A tryptophan on a β-strand marks this site on UPF0102 protein GX667_01950, from Gammaproteobacteria. A helix and several loops lie around it.

Target sequence: MTNSITEGRHGESIAQKFLEQQGFSLITQNYYARYGEIDLIMSDEKILIFVEVRVRNNPYYGSAIESITDAKIEKFRQTVELYLQEHPTDLPVRIDVIGIQDSHIPNPEIEWVQNAF

Starting 73-residue minibinder: MLAIALRLKKDGTLKVTIFRSDDGSSAPLKTFEIKNGKIVTYVDLRKPDKDKRVRVTVTLNKNGIISYSIEEI

Folding the sequences together gives this model.
Amino acid sequence: MTNSITEGRHGESIAQKFLEQQGFSLITQNYYARYGEIDLIMSDEKILIFVEVRVRNNPYYGSAIESITDAKIEKFRQTVELYLQEHPTDLPVRIDVIGIQDSHIPNPEIEWVQNAF
Amino acid sequence: MLAIALRLKKDGTLKVTIFRSDDGSSAPLKTFEIKNGKIVTYVDLRKPDKDKRVRVTVTLNKNGIISYSIEEI
């Protein structure tokens, strides 16, 4: 599944550029901890966001948060908590999901789910 | 807890869906589209108080920048 790994990295780049256009700056990408990984950590001086990027190339256009399991949500939250213990902040925090449909075309459709979980 | 899904369509239209993220239903509370400008809408929250209402403002400017705010009223 070499294409899936390549699509994941390409999808993260698309999501980062989109969020930069929205006024966010990258703090960290691919933050790894014991319980999981956070694809993008970004901030706009008002809020700190933790971003899960999902790439989908199938013909079904459900929401990017569709079928994210409770177990994955909990692992993601645990990873966020570890990050905040190591990097304290006074900023509000939020968890967002970016969905990218058909990442190989020039202008892929982007769904930004703010405050997803 | 309110979540907002923002889908930027190929024709430049922003599809906005407001829903509750805490019950897993994904049923929308409001759905609307904007191409350029500001929309103010109101969502009635049933928890913890059925009279609780919030004002949601969504803006898409000419440069493609999206912002929103939620204010309890």

The binder's first strand pairs with the target's backbone at Ile110, Trp112 and Gln114, while its sixth strand reaches the target helix at Gln22. All structures and outcomes here are computed from predicted interfaces, not measured. Each variant is compared with the reference, the best design so far, and all mutations are in the binder.

## Variant 1

Q: Binder Ile66, in the sixth strand, hydrogen-bonds through its backbone to target Gln22. What does I66T do?

A: It ranks about the same and is dropped. Threonine adds a hydrogen bond to Gln22, perhaps offset by binder Leu6 losing its packing against target Gln114.

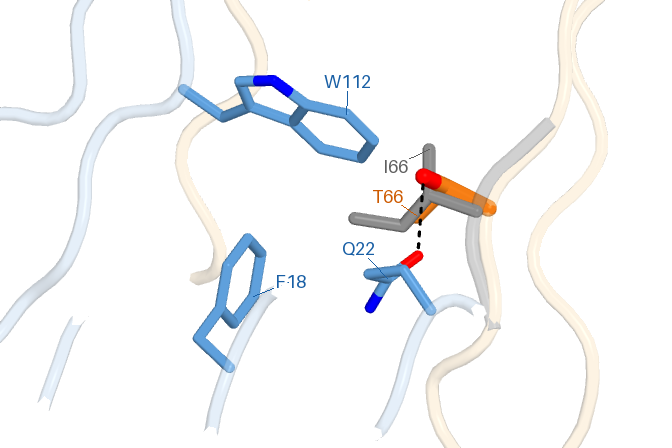
I66T, with the old side chain gray, the new one orange, and target Phe18, Gln22 and Trp112 blue. These views use one predicted model apiece and draw its polar contacts as dashes; the discussion ignores those that don't recur across predictions.

## Variant 2

Q: Binder Leu6, in the first strand, pairs with target Trp112 and packs against it and Gln114. How does L6S fare?

A: It ranks far better and becomes the reference. Serine keeps the pairing but loses the packing. Binder Ile66 now rests against Trp112, while binder Leu8 loses its backbone bond to target Ile110. A smaller side chain may relieve crowding around the tryptophan.

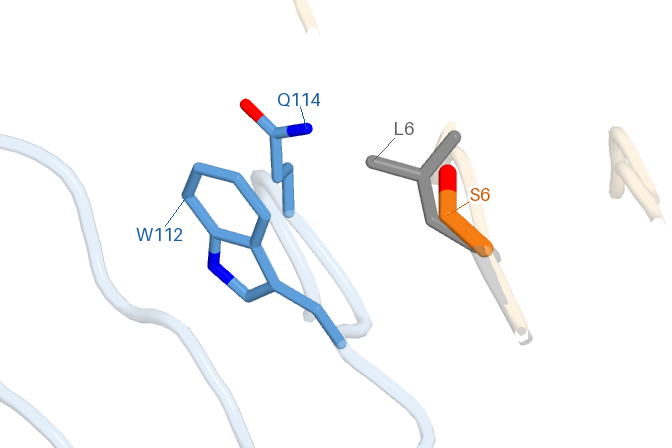
L6S beside target Trp112 and Gln114.

## Variant 3

Q: Binder Ile4 pairs backbone to backbone with target Gln114. Does I4L matter?

A: Computed binding holds steady, so isoleucine stays. Leucine makes the same bond, which probably depends little on side-chain branching.

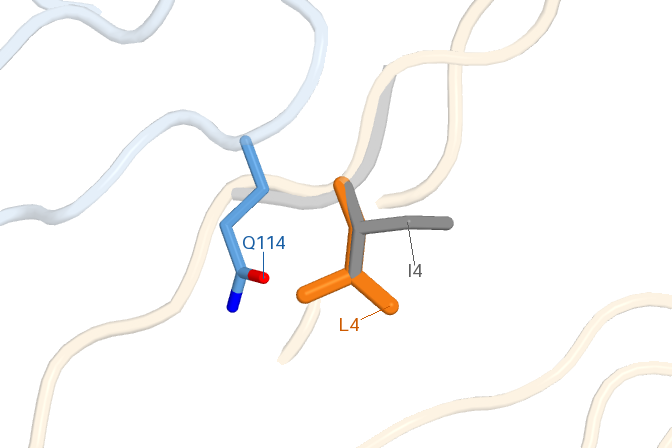
I4L beside target Gln114.

## Variant 4

Q: Binder Ile4 and Ser6 pair with target Gln114 and Trp112, respectively. What follows from I4L/S6L?

A: Computed binding goes down sharply, and both are discarded. Leu6 again packs against both target residues, and binder Tyr68 gains a hydrogen bond to Gln114. Since I4L alone is neutral, Leu6 is the likely cause: extra contacts need not mean a better fit.

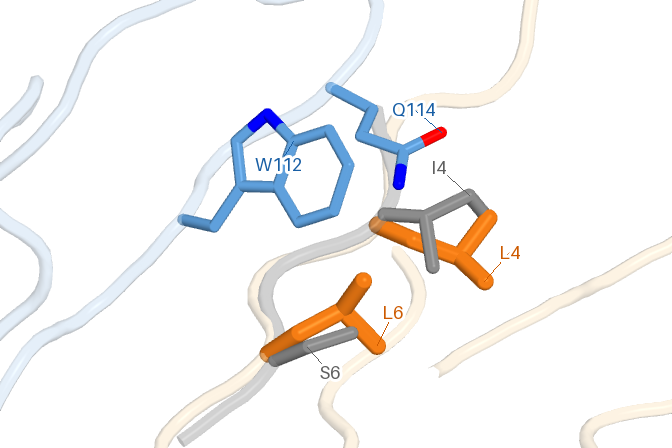
I4L/S6L with target Trp112 and Gln114.

## Variant 5

Q: Binder Ser6 pairs with target Trp112, while binder Arg7 lies against target Glu109 and forms a salt bridge with Glu111. What about S6D/R7K?

A: This variant is far less likely to bind, by the model, and is dropped. Aspartate adds a hydrogen bond to target Gln114, and lysine keeps the packing but lacks the salt bridge. That loss, or a new negative charge near an acidic strand, could be responsible.

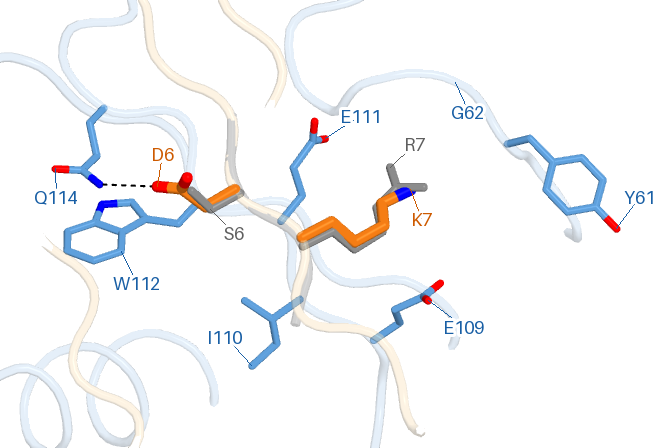
S6D/R7K with target residues including Glu109, Glu111, Trp112 and Gln114.

## Variant 6

Q: Binder Ala5 grazes target Glu111, Trp112 and Val113, and the backbone of binder Gly64 bonds to target Gln22. How does A5L/G64H compare?

A: It ranks far worse and is discarded. The binder cannot be placed reliably, so no contacts explain the result. Either position may lack room for a large side chain.

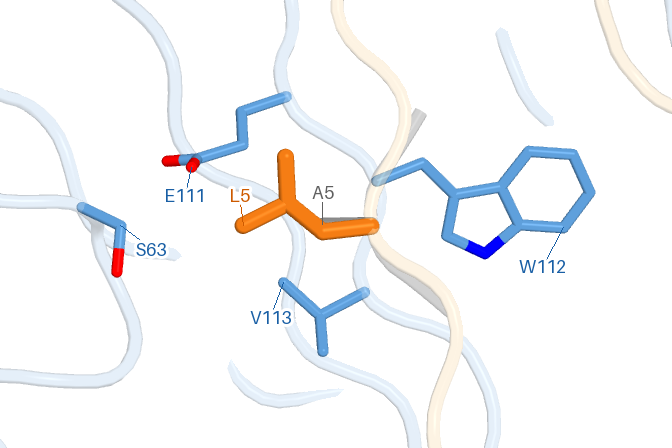
A5L with target Ser63, Glu111, Trp112 and Val113.

## Variant 7

Q: Binder Met1, at the chain's tip, only brushes target Asn115, and binder Tyr68, in the sixth strand, leans on target Gln114. What does M1H/Y68T bring?

A: The pair is predicted to improve binding and joins the reference. Histidine hydrogen-bonds to the Asn115 backbone and packs against target Asn115 and Phe117. Threonine both packs against Gln114 and hydrogen-bonds to it. Each plausibly suits this polar patch, but their contributions cannot be separated.

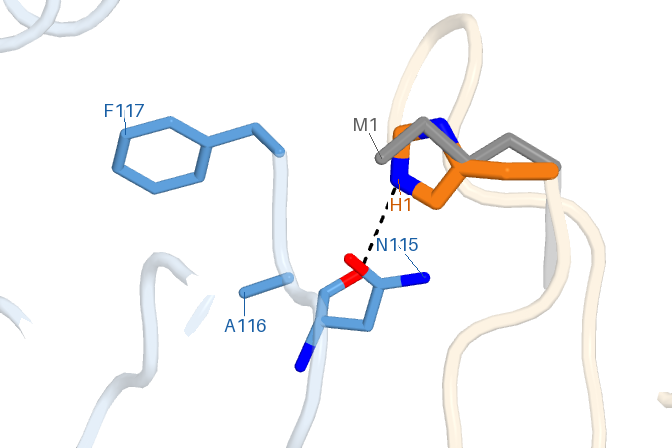
M1H with target Asn115, Ala116 and Phe117.

## Variant 8

Q: Binder Lys9, in the first strand, scarcely reaches target Glu109. What happens when K9E reverses its charge?

A: The ranking hardly moves, and lysine stays. Glu9 sits near the like-charged Glu109, but binder Arg7 gains a salt bridge to that target residue, possibly compensating.

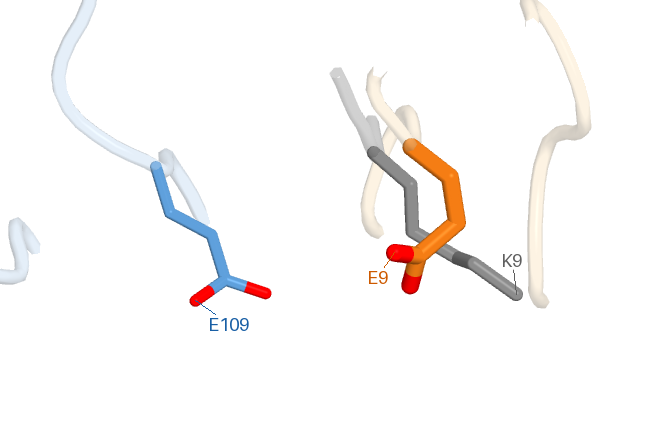
K9E beside target Glu109.

## Variant 9

Q: Binder Ser21, in a loop, lightly touches target Asn115 and Ala116. Does S21V change anything?

A: It is equivalent by the score and is not kept. Valine only skims target Ile65 and Ala116, probably burying little surface, while binder Phe19 trades packing on target Val113 for Ser63.

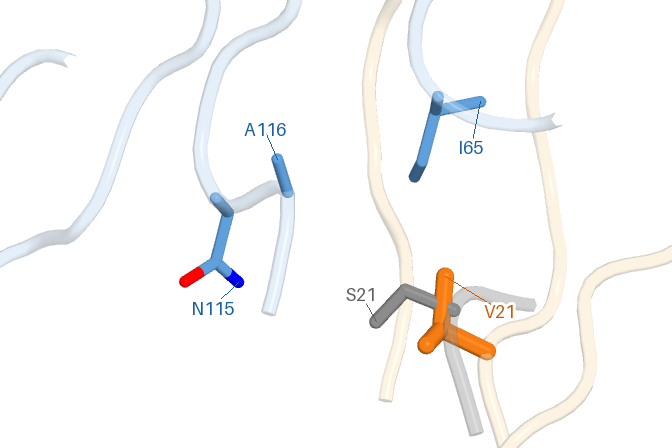
S21V with target Ile65, Asn115 and Ala116.

## Variant 10

Q: Binder Leu2 and Ile66 make backbone hydrogen bonds to target Asn115 and Gln22, respectively, and Ile66 also packs against target Gln22 and Trp112. Where does L2P/I66K land?

A: It is far inferior by the score and is dropped. Proline keeps the Asn115 bond, but lysine hardly meets Gln22 and leaves Trp112, and binder Gly64 loses its Gln22 bond. A weakened hold on the helix is a likely reason, though proline may also strain the first strand.

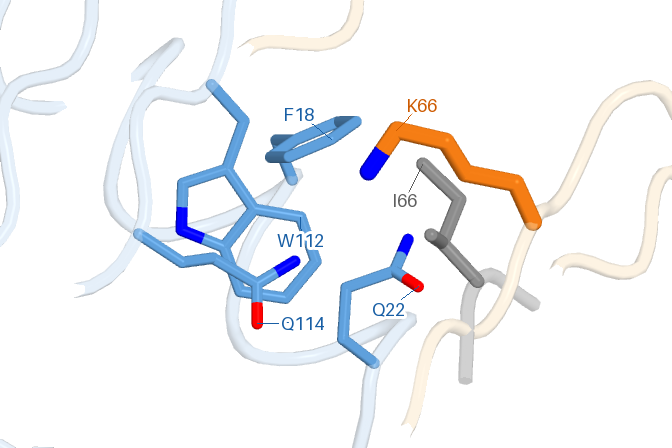
I66K with target Phe18, Gln22, Trp112 and Gln114.

## Variant 11

Q: Binder Ser6 still pairs with target Trp112 through its backbone. What does S6L do in the present reference?

A: Computed binding goes up, and Leu6 is carried forward. It keeps the pairing and packs against target Trp112 and Gln114, as it does in the earlier designs where serine wins. The binder now carries His1 and Thr68, however. Positions 6 and 68 both meet Gln114, so replacing the bulky tyrosine may leave room for leucine.

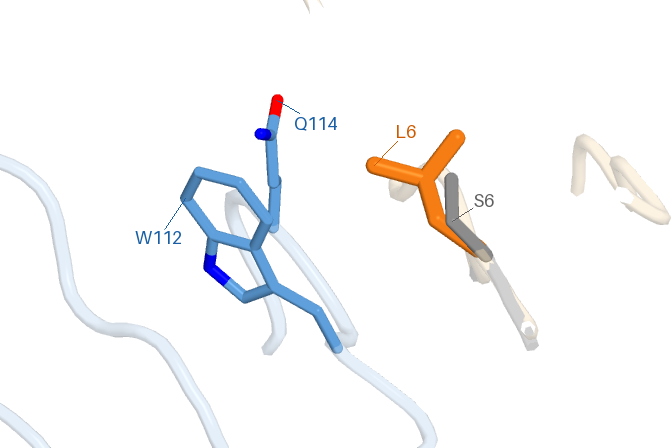
S6L beside target Trp112 and Gln114.

## Variant 12

Q: Binder Ile65, in the sixth strand, grazes target Gln21 and Gln22. How does I65K fare?

A: It ranks level with the reference, which stands. Lysine only brushes Gln22, suggesting a peripheral position.

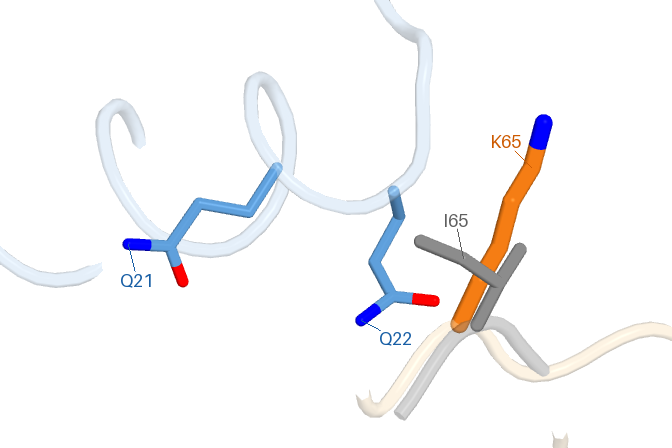
I65K near target Gln21 and Gln22.

## Variant 13

Q: Binder Ile4 still pairs with target Gln114. With Leu6 back, what does I4L do?

A: Predicted binding is essentially unchanged, and isoleucine remains. The pairing persists, and a new hydrogen bond from binder Ser21 to the target's Asn115 backbone apparently adds little.

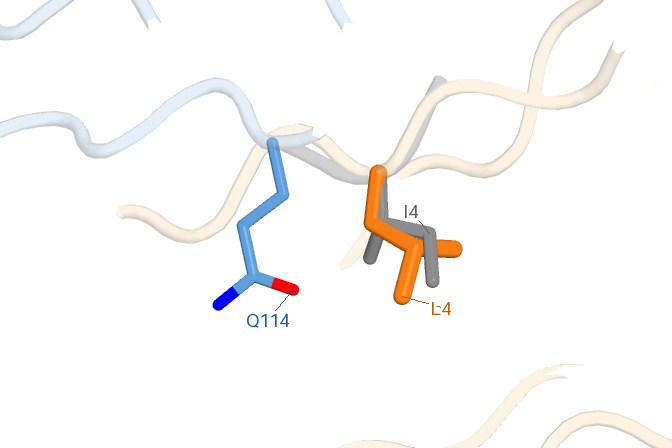
I4L next to target Gln114.

## Variant 14

Q: Binder Leu45, in the fourth strand, has no lasting contact with the target. What comes of L45A?

A: The variant is about as likely to bind, by the model, and is set aside. Alanine makes no lasting contact either, presumably lying outside the interface.

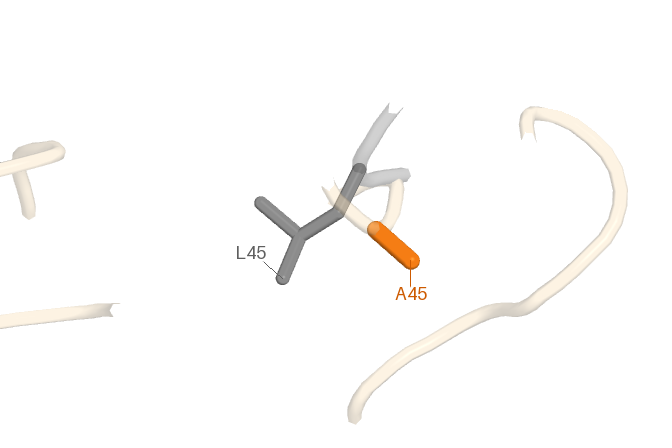
L45A, with no target residue close enough to draw.

## Variant 15

Q: The backbone of binder Leu2 hydrogen-bonds to target Asn115. Does L2I make a difference?

A: Computed binding stays about level, so leucine is retained. The bond survives, as expected for a main-chain contact.

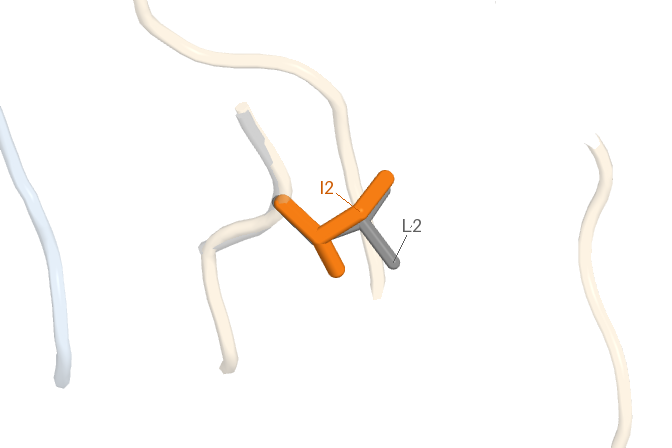
L2I, with no target residue near enough to show.

## Variant 16

Q: Binder Lys10, in a loop, skims target Asn107, as binder Ile65 does target Gln21 and Gln22. What about K10P/I65K?

A: The pair is comparable by the score and is not adopted. Proline makes no stable contact and Lys65 just reaches Gln22, so probably little is gained or lost.

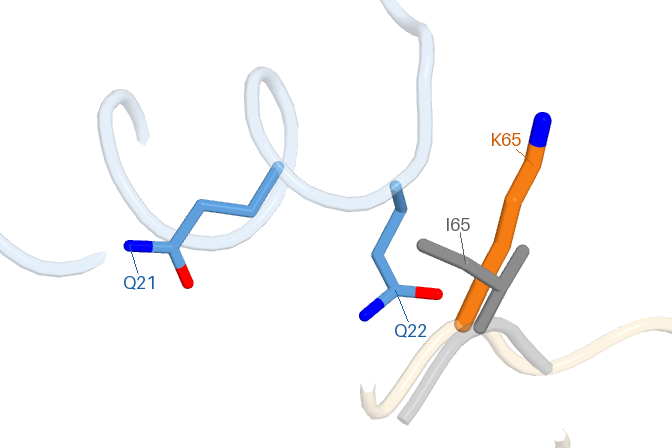
I65K beside target Gln21 and Gln22.

## The resulting design

The best design overall is variant 11: HLAIALRLKKDGTLKVTIFRSDDGSSAPLKTFEIKNGKIVTYVDLRKPDKDKRVRVTVTLNKNGIISTSIEEI

It differs from the start only by M1H/Y68T, yet ranks far better, and its interface is predicted with confidence.

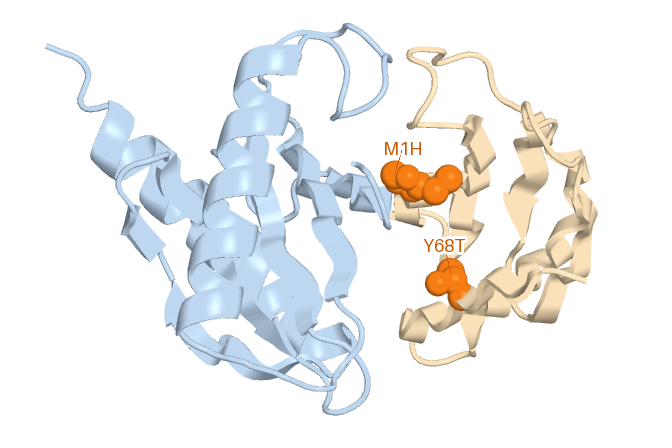
The final complex, with the target pale blue, the binder pale orange, and side chains that differ from the start as orange spheres.

The predictions favor a first strand whose backbone bonds to target Asn115, Gln114 and Trp112 through binder positions 2, 4 and 6. Leucine or isoleucine serves at 2 and 4. Position 6 depends on context: serine is preferred alongside Met1 and Tyr68, but leucine alongside His1 and Thr68, the favored pair that both packs and hydrogen-bonds.

Around that strand, the predictions favor keeping binder Arg7 by the target's glutamates, hydrophobic Ile66 against target Gln22 and Trp112, and small residues at 5 and 64. Binder Phe19, never varied, covers target Ile65 and Val113. The changes to avoid are Leu6 together with Met1 and Tyr68, and the pairs S6D/R7K, A5L/G64H and L2P/I66K, in which neither mutation can be blamed alone.